# Fitting a nanobody to a DUF5318 domain-containing protein from Acidithrix

This site on the Acidithrix DUF5318 domain-containing protein poses a problem of mixed chemistry. Aromatic and aliphatic side chains on its strands lie among charged loops and helices, so a binder must cover greasy surface without stranding charges away from water. All structures here are computed, and each outcome reflects an assessment of the modelled interface, not a measurement.

Target: MERQSKIDISGVNERTVDFVLARRALLRAFGRGEVLKTEICDAQPELMRAALNLGKPKSSICPICRDTKLVSVYFAFGPKLPAHGRCLNSESEIDSILSRHIDAKVYEVEVCLNCKWNHLDRLLAPFVFGEESA

Starting nanobody: QVQLQESGGGLVQPGGSLRLSCAASGRTYSDDIMSWFRQAPGKEREFVAVAGNFFITTFYADSVQGRFTVSRDDAKNTVYLQMNSLKPEDTAVYYCAILQLTSSLRLRFYWGQGTQVTVSA

Predicted structure:
């Protein structure tokens, strides 16, 4: 079973890396039958629980089942934060973490509660990754 | 799939030392987030330490800073926790954890079964 490159970055600015091109490429590969549904609809129980309990509704619909609106979950990593990721429940909490912690990273992950599709959408950081503090 | 096996726990006197190991089987990457947690009886699981990688620096819970050292050996797929100057308050089940971002940009969580550390006079 083939895997895509680990990092496929479509957009970068001071605080955000956007993975839209990687997401699009993965979905095209799925549409061509090059990737199985079981390989991409594989959210683990921990992620499903976070999505169910703390997920923020998105306007977009799951690209796989085409039936359910996606949710976003946010995991923060950094100094004095839980290493398994702190699942965040508000935008102000995200802003607080990023403004207070130069080494902090926040992963924005979309999840389908119906079919378990999941994908990293954005990496949010005080600085673009790969700077001196990395 | 990654499976984690902790070892090195045991009974130790206050002021003593232990070294915990967590061996990972399966595919791991240098940018995996490898960390240690602990859970004392009747308490919530709490963060202990994270081993740094390309994206984050090594850091520790305030309660263990200066006493514990985390390291990783990518050749052996193993993360270590050196615990020095142990106190009764360090008594807990210690868990290692890996958070992995796969090549298809999926987050995967893996936990070990835990190893008991008991610090008593």
């Amino acid at each position: 079973m083939e895997r895509q490159s680990k990092i496929d970055i479509s957009g970068v600015n001071e605080r955000t890396v956007d993975f839209v091109l990687a997401r699009r490429a993965l979905l095209r590969a799925f549409g061509r039958g090059e990737v199985l549904k079981t390989e991409i609809c594989d959210a683990q129980p921990e992620l499903m629980r976070a999505a169910l309990n703390l997920g923020k509704p998105k306007s977009s619909i799951c690209p796989i089942c085409r039936d359910t609106k996606l949710v976003s979950v946010y995991f923060a990593f950094g100094p004095k934060l839980p290493a398994h990721g702190r699942c965040l429940n508000s935008e102000s909490e995200i802003d607080s973490i990023l403004s207070r912690h130069i080494d902090a990273k926040v992963y924005e992950v979309e999840v389908c509660l119906n079919c378990k599709w999941n994908h990293l959408d954005r990496l949010l950081a005080p600085f673009v990754f790969g700077e001196e503090s990395a | 799939q990654v499976q984690l096996q902790e070892s090195g726990g045991g009974l130790v006197q206050p002021g003593g030392s232990l070294r915990l190991s967590c061996a990972a089987s399966g595919r791991t990457y240098s940018d995996d987030i490898m960390s240690w947690f602990r859970q004392a009886p009747g308490k919530e699981r709490e963060f202990v330490a994270v081993a740094g990688n390309f994206f984050i620096t090594t850091f520790y819970a305030d309660s263990v800073q200066g006493r514990f050292t985390v390291s990783r050996d990518d050749a052996k797929n193993t993360v270590y926790l050196q615990m020095n100057s142990l106190k009764p308050e360090d008594t807990a089940v210690y868990y290692c954890a890996i958070l992995q971002l796969t090549s298809s940009l999926r987050l995967r969580f893996y936990w070990g079964q835990g190893t008991q550390v008991t610090v008593s006079a």

Numbering runs sequentially along each chain, not by an antibody scheme. Every mutation is in the nanobody, and each mutant is compared with the current lead, initially the starting sequence.

## Tyrosine 27, threonine 110

Tyrosine in place of Arg27 with threonine in place of Tyr110 is predicted to be damaging. Arg27 in CDR1 has no steady partner, and Tyr110 in CDR3 only grazes target Gln44. These contacts do not explain why the mutant lacks a reliable pose.

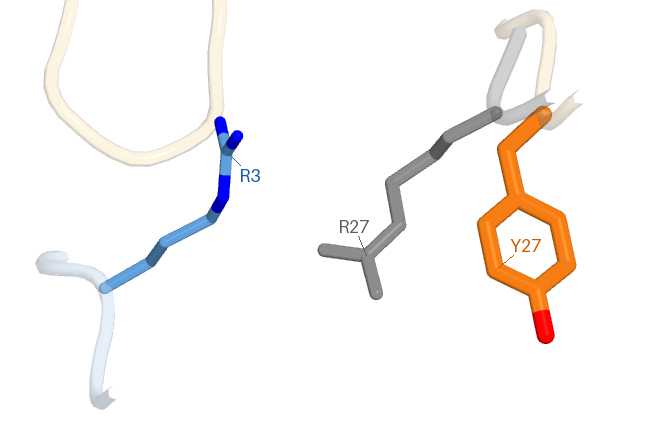
Tyrosine in place of Arg27, overlaid on the lead's pose near target Arg3, with the old side chain gray, the new orange and the target blue. In every panel, a dashed line is a polar contact in that particular model; the text follows the consensus of the predictions, so the two can differ.

## Phenylalanine 33, valine 108

Damage is also predicted for phenylalanine in place of Ile33 with valine in place of Arg108. Ile33 rests against target Phe77, while Arg108 forms a salt bridge with target Asp42. Valine cannot pair with an acid and phenylalanine may crowd CDR1, so either could explain the uncertain pose.

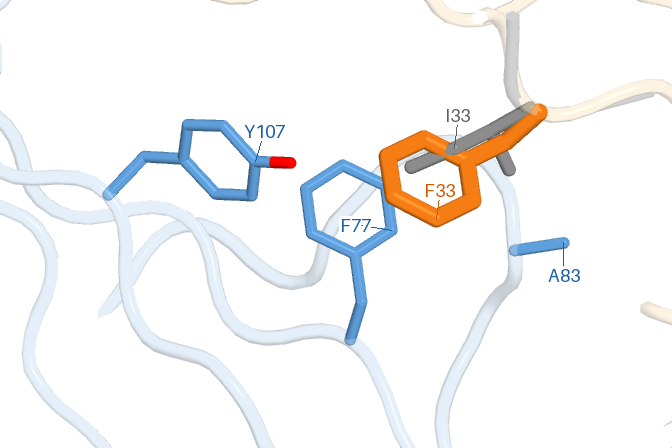
Phenylalanine in place of Ile33, overlaid near target Phe77, Ala83 and Tyr107.

## Serine 108, leucine 109, alanine 110

Serine, leucine and alanine in place of Arg108, Phe109 and Tyr110 are predicted to be damaging. No dependable pose emerges. This CDR3 stretch gives up both the charge facing target Asp42 and the ring lying against target Glu46 and Phe75.

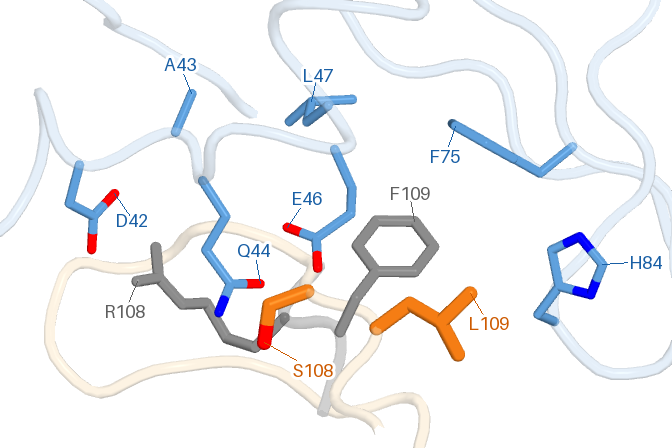
Serine and leucine in place of Arg108 and Phe109, overlaid near target Asp42 and Phe75.

## Tyrosine 32, isoleucine 105, leucine 109

With tyrosine, isoleucine and leucine in place of Asp32, Leu105 and Phe109, the predicted effect is damaging. Asp32 hardly reaches the target, but Leu105 makes a backbone-to-backbone hydrogen bond with target Leu120. Isoleucine's branch near the main chain might disturb it, though Phe109's ring is also missing and the pose is unresolved.

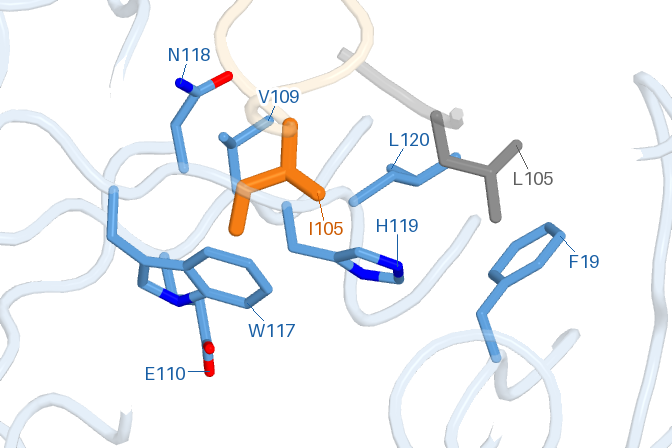
Isoleucine in place of Leu105, overlaid near target Phe19, His119 and Leu120.

## Histidine 29, arginine 103, methionine 105

Histidine, arginine and methionine in place of Tyr29, Ser103 and Leu105 are predicted to be tolerated, leaving the current lead unchanged. The first two positions lose only glancing contacts. Met105 keeps the backbone bond and still meets target Phe19 and His119, suggesting that a flexible hydrophobic chain can substitute for leucine.

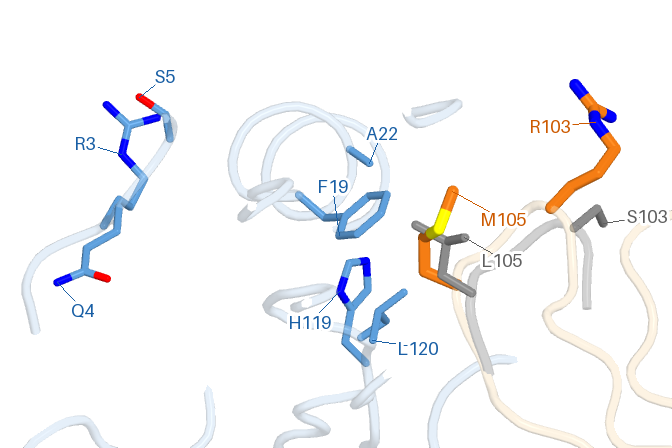
Arginine and methionine in place of Ser103 and Leu105, with target Arg3, Phe19 and Leu120.

## Arginine 54, isoleucine 101, glycine 105

The mutant with arginine, isoleucine and glycine in place of Phe54, Leu101 and Leu105 is predicted to be damaging. Phe54 has no stable contact, whereas both leucines cover target Leu120. Glycine removes a packing side chain and loosens the backbone, a plausible reason why the pose is unreliable.

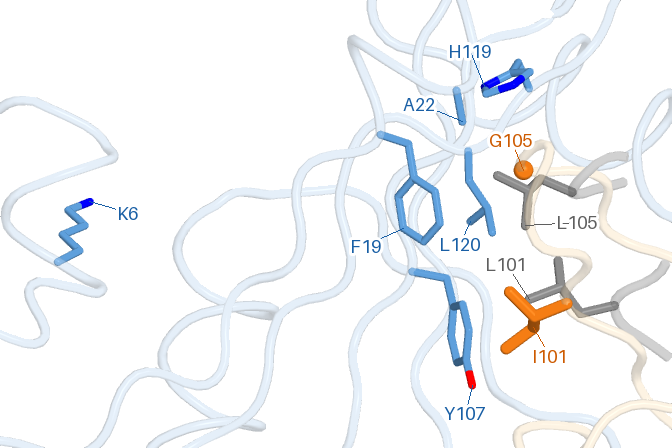
Isoleucine and glycine in place of Leu101 and Leu105, with target Phe19, Tyr107 and Leu120.

## Glutamine 27, glutamine 59, leucine 109

Glutamines in place of Arg27 and Phe59, with leucine in place of Phe109, are predicted to be damaging. Phe59 in CDR2 lies against target Gly78 and Pro79, which a polar amide probably covers less well. Like the earlier Leu109 mutants, this one cannot be placed with confidence, although none isolates that mutation.

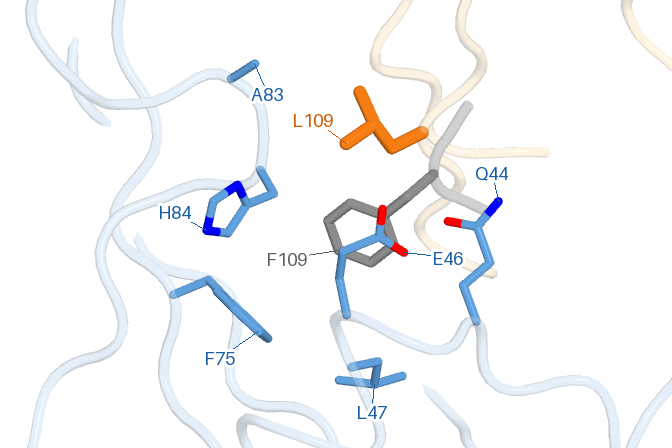
Leucine in place of Phe109, with target Gln44, Glu46 and Phe75.

## Tryptophan 50, glutamate 102, asparagine 106

Putting tryptophan, glutamate and asparagine in place of Val50, Thr102 and Arg106 is predicted to be damaging. Thr102 merely brushes target Lys6, but Arg106 pairs with target Asp42, a salt bridge that asparagine cannot make. Tryptophan may also overfill the space beside target Ala83. The resulting pose is uncertain.

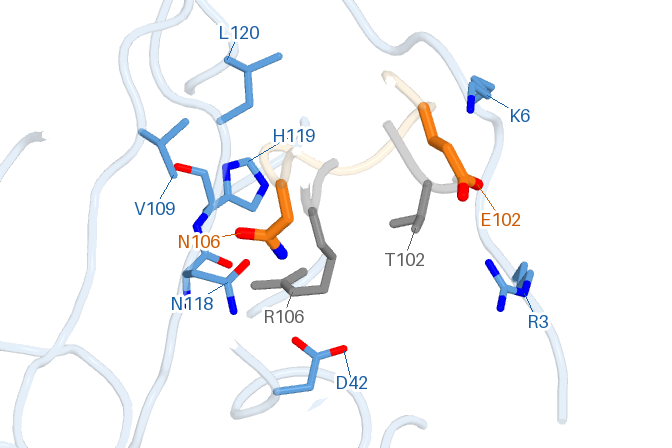
Glutamate and asparagine in place of Thr102 and Arg106, overlaid near target Lys6, Asp42 and Asn118.

## Serine 57, leucine 103

Serine in place of Thr57 with leucine in place of Ser103 is predicted to be neutral, and neither is kept. Ser57 gains a hydrogen bond to target Asp103, while Leu103 finds no partner. Losses elsewhere, including the salt bridge from binder Asp62 to target Lys80, may offset the gain.

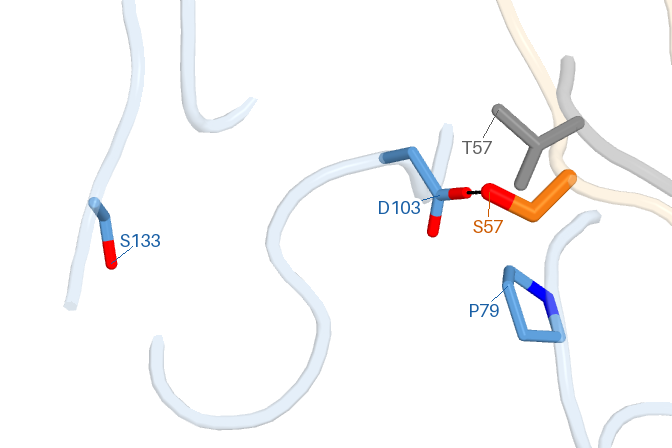
Serine in place of Thr57, with target Pro79 and Asp103.

## Valine 33, alanine 103, lysine 106

Valine, alanine and lysine in place of Ile33, Ser103 and Arg106 are predicted to be damaging, and give no trustworthy pose. Arg106 hydrogen-bonds to the target backbone at Ile40 and Asn118. Lysine keeps the charge but may not reproduce that network, and valine offers target Phe77 less surface.

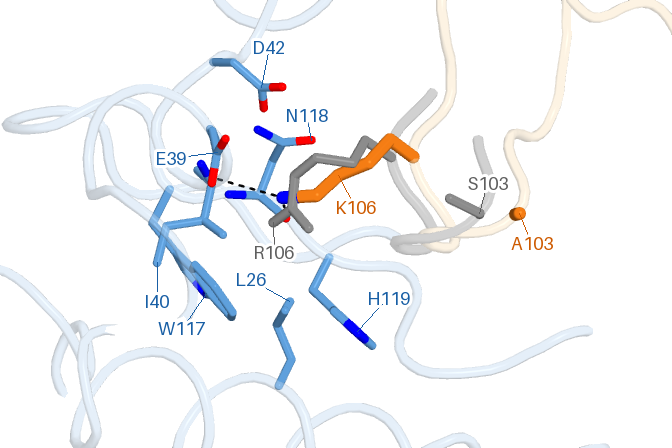
Alanine and lysine in place of Ser103 and Arg106, with target Ile40, Asp42 and Asn118.

## Tyrosine 109, serine 110

For tyrosine in place of Phe109 with serine in place of Tyr110, the predicted effect is damaging. The added hydroxyl may fit poorly against target Glu46 and Phe75, or Tyr110 may support the shape of CDR3. The model is too uncertain to distinguish these.

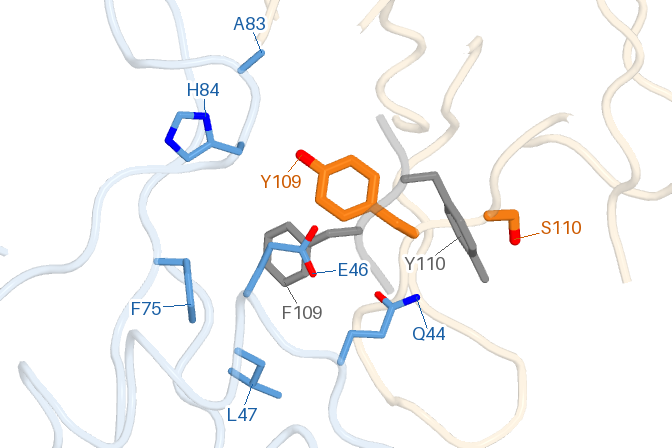
Tyrosine and serine in place of Phe109 and Tyr110, with target Gln44, Glu46 and Phe75.

## Arginine 54, isoleucine 55, isoleucine 101

Arginine in place of Phe54, with isoleucines in place of Phe55 and Leu101, is predicted to be strongly advantageous, and this mutant becomes the current lead. Previously idle position 54 now hydrogen-bonds to the backbone of target Ile7. Position 55 trades target Phe129 for Ile7, and Ile101 meets target Ile7, Tyr107 and Leu120, forming a hydrophobic cluster. Arg54 and Ile101 also appear in the Gly105 mutant, so the contrast points to keeping Leu105, adding Ile55, or both.

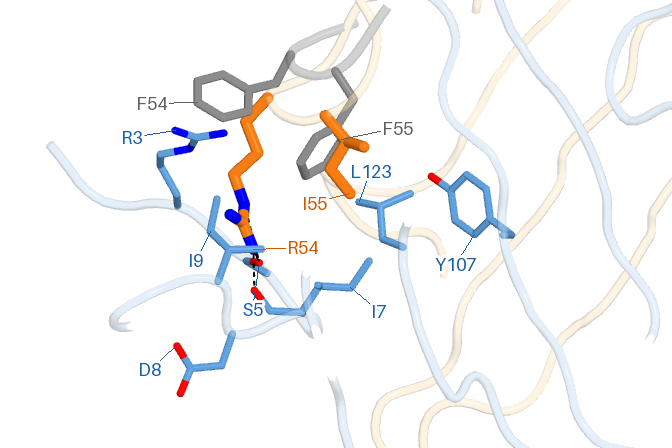
Arginine and isoleucine in place of Phe54 and Phe55, with target Ile7, Tyr107 and Leu123.

## Threonine 30, tyrosine 102, leucine 106

Severe damage is predicted for threonine, tyrosine and leucine in place of Ser30, Thr102 and Arg106. The first two positions make little or no contact in the current lead. Losing the charge opposite target Asp42 therefore seems the likeliest reason that no reliable pose remains.

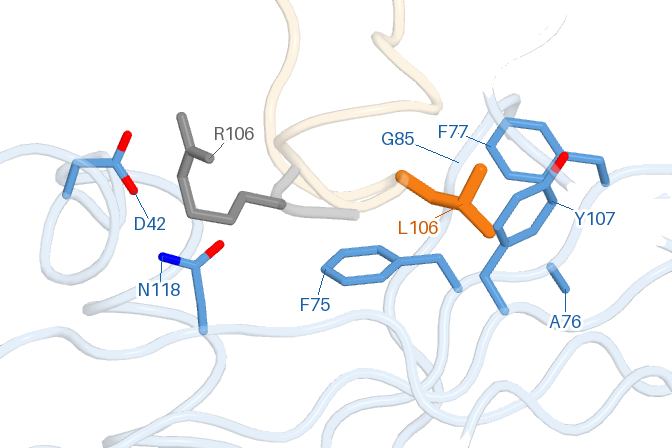
Leucine in place of Arg106, overlaid near target Asp42 and Asn118.

## Arginine 99, alanine 103, threonine 104

Arginine, alanine and threonine in place of Leu99, Ser103 and Ser104 are predicted to be advantageous, and all carry forward. Arg99 preserves leucine's contact with target Phe77 and adds a salt bridge to target Glu46, so a long chain with a charged tip appears to suit this boundary. Thr104 stays against target Leu26, while position 103 lets go of target Lys6.

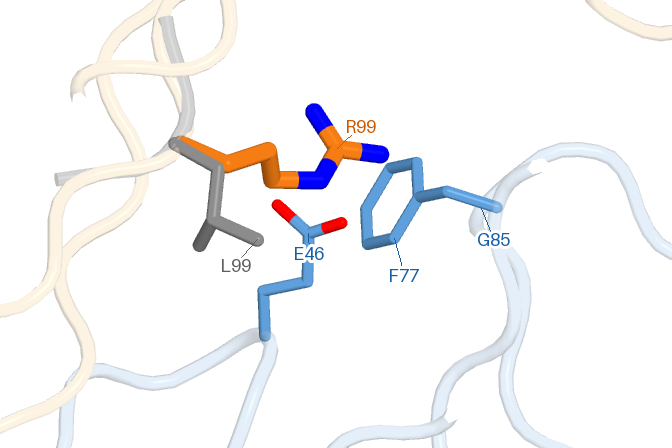
Arginine in place of Leu99, with target Glu46, Phe77 and Gly85.

## Histidine 29, valine 57, threonine 103

Histidine, valine and threonine in place of Tyr29, Thr57 and Ala103 are predicted to be damaging. In the current lead, Tyr29 hydrogen-bonds to target Gln4 and Thr57 to target Asp103. Both bonds disappear, probably because histidine is shorter and valine has no hydroxyl. Thr103 adds no steady contact.

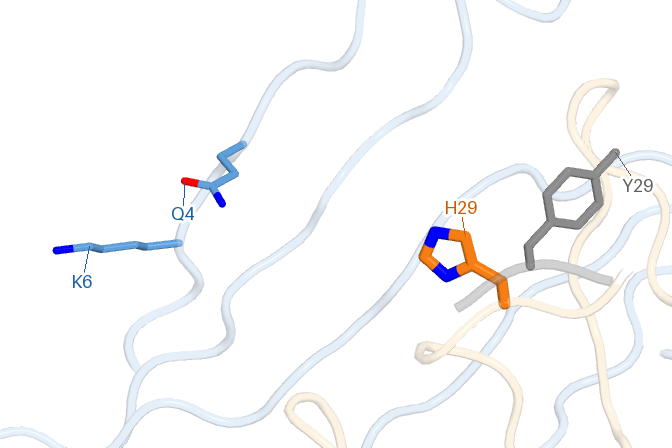
Histidine in place of Tyr29, with target Gln4 and Lys6.

## Serine 57, phenylalanine 101

An advantage is predicted for serine in place of Thr57 with phenylalanine in place of Ile101, and both join the current lead. Ser57 retains the bond to target Asp103. Phe101 leaves target Ile7 and covers Tyr107, Val109 and Leu120, a strand surface that plausibly suits a broad ring. Meanwhile, binder Arg99 exchanges its salt bridge for a hydrogen bond to the backbone of target Gly85.

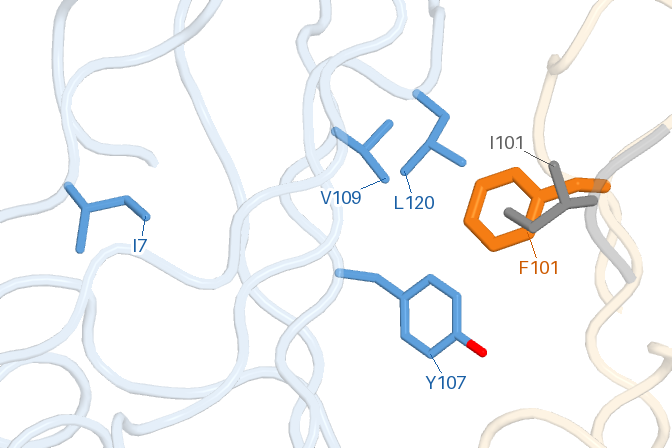
Phenylalanine in place of Ile101, with target Ile7, Tyr107, Val109 and Leu120.

## Isoleucine 50, lysine 108

Isoleucine in place of Val50 with lysine in place of Arg108 is predicted to be tolerated, without displacing the current lead. Ile50 makes fuller contact with target Phe77. Lys108 loses the hydrogen bond to the backbone of target Asp42 but keeps the salt bridge, suggesting that charge is the main requirement here.

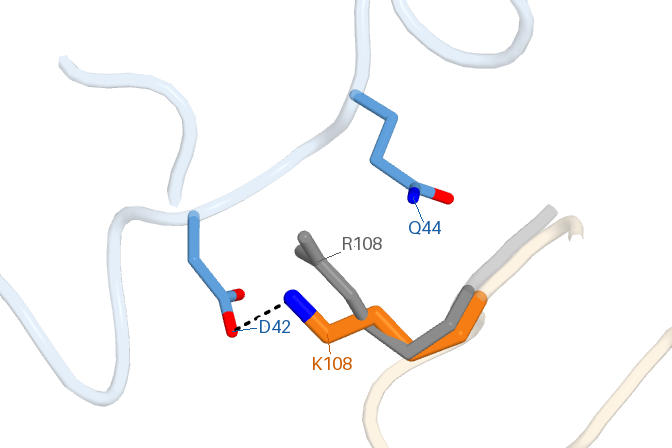
Lysine in place of Arg108, with target Asp42 and Gln44.

## Leucine 33, threonine 55

Leucine in place of Ile33 with threonine in place of Ile55 is predicted to be damaging. Leu33 keeps target Phe77 but loses Tyr107, and Thr55 keeps target Lys105 but loses Leu123. A shifted branch and a smaller, polar side chain each seem to thin the hydrophobic packing.

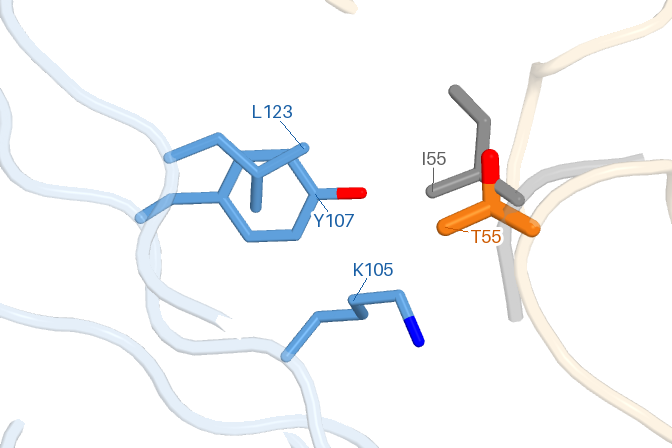
Threonine in place of Ile55, with target Lys105, Tyr107 and Leu123.

## The combined mutations

The best design overall carries Arg54, Ile55, Ser57, Arg99, Phe101, Ala103 and Thr104. Together they are predicted to be strongly advantageous over the start, with a confidently modelled interface.

Final nanobody: QVQLQESGGGLVQPGGSLRLSCAASGRTYSDDIMSWFRQAPGKEREFVAVAGNRIISTFYADSVQGRFTVSRDDAKNTVYLQMNSLKPEDTAVYYCAIRQFTATLRLRFYWGQGTQVTVSA

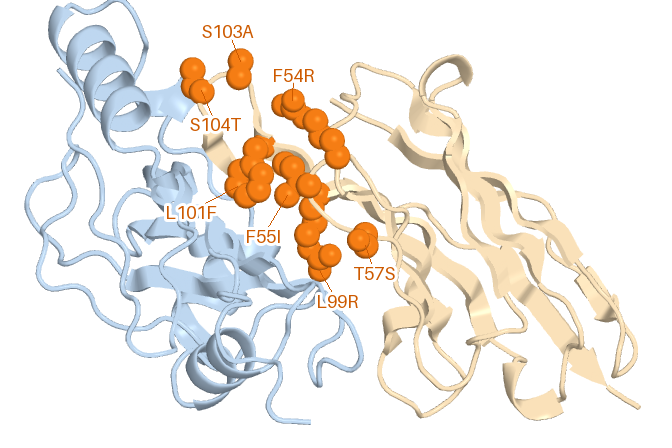
The whole final complex, with the target pale blue, the binder pale orange and side chains that differ from the start as orange spheres.

The predictions favor a binder whose CDR3 serves both the acidic and the hydrophobic parts of the site. Target Asp42 calls for arginine at binder position 106 and arginine or lysine at 108. Nonpolar target surface around Phe19, Phe75, Tyr107 and Leu120 suits phenylalanine at 101 and 109, leucine at 107, and leucine or methionine at 105, where the two backbones pair. Arginine at 99 can reach nearby polar groups.

Outside CDR3, the models favor isoleucines at 33 and 55, phenylalanine at 59, and a small hydroxyl side chain at 57 for target Asp103. They argue against replacing Arg106 or Phe109, neutralizing position 108, or putting glycine or isoleucine at 105. Because every mutant combines mutations, these single-position preferences remain inferences.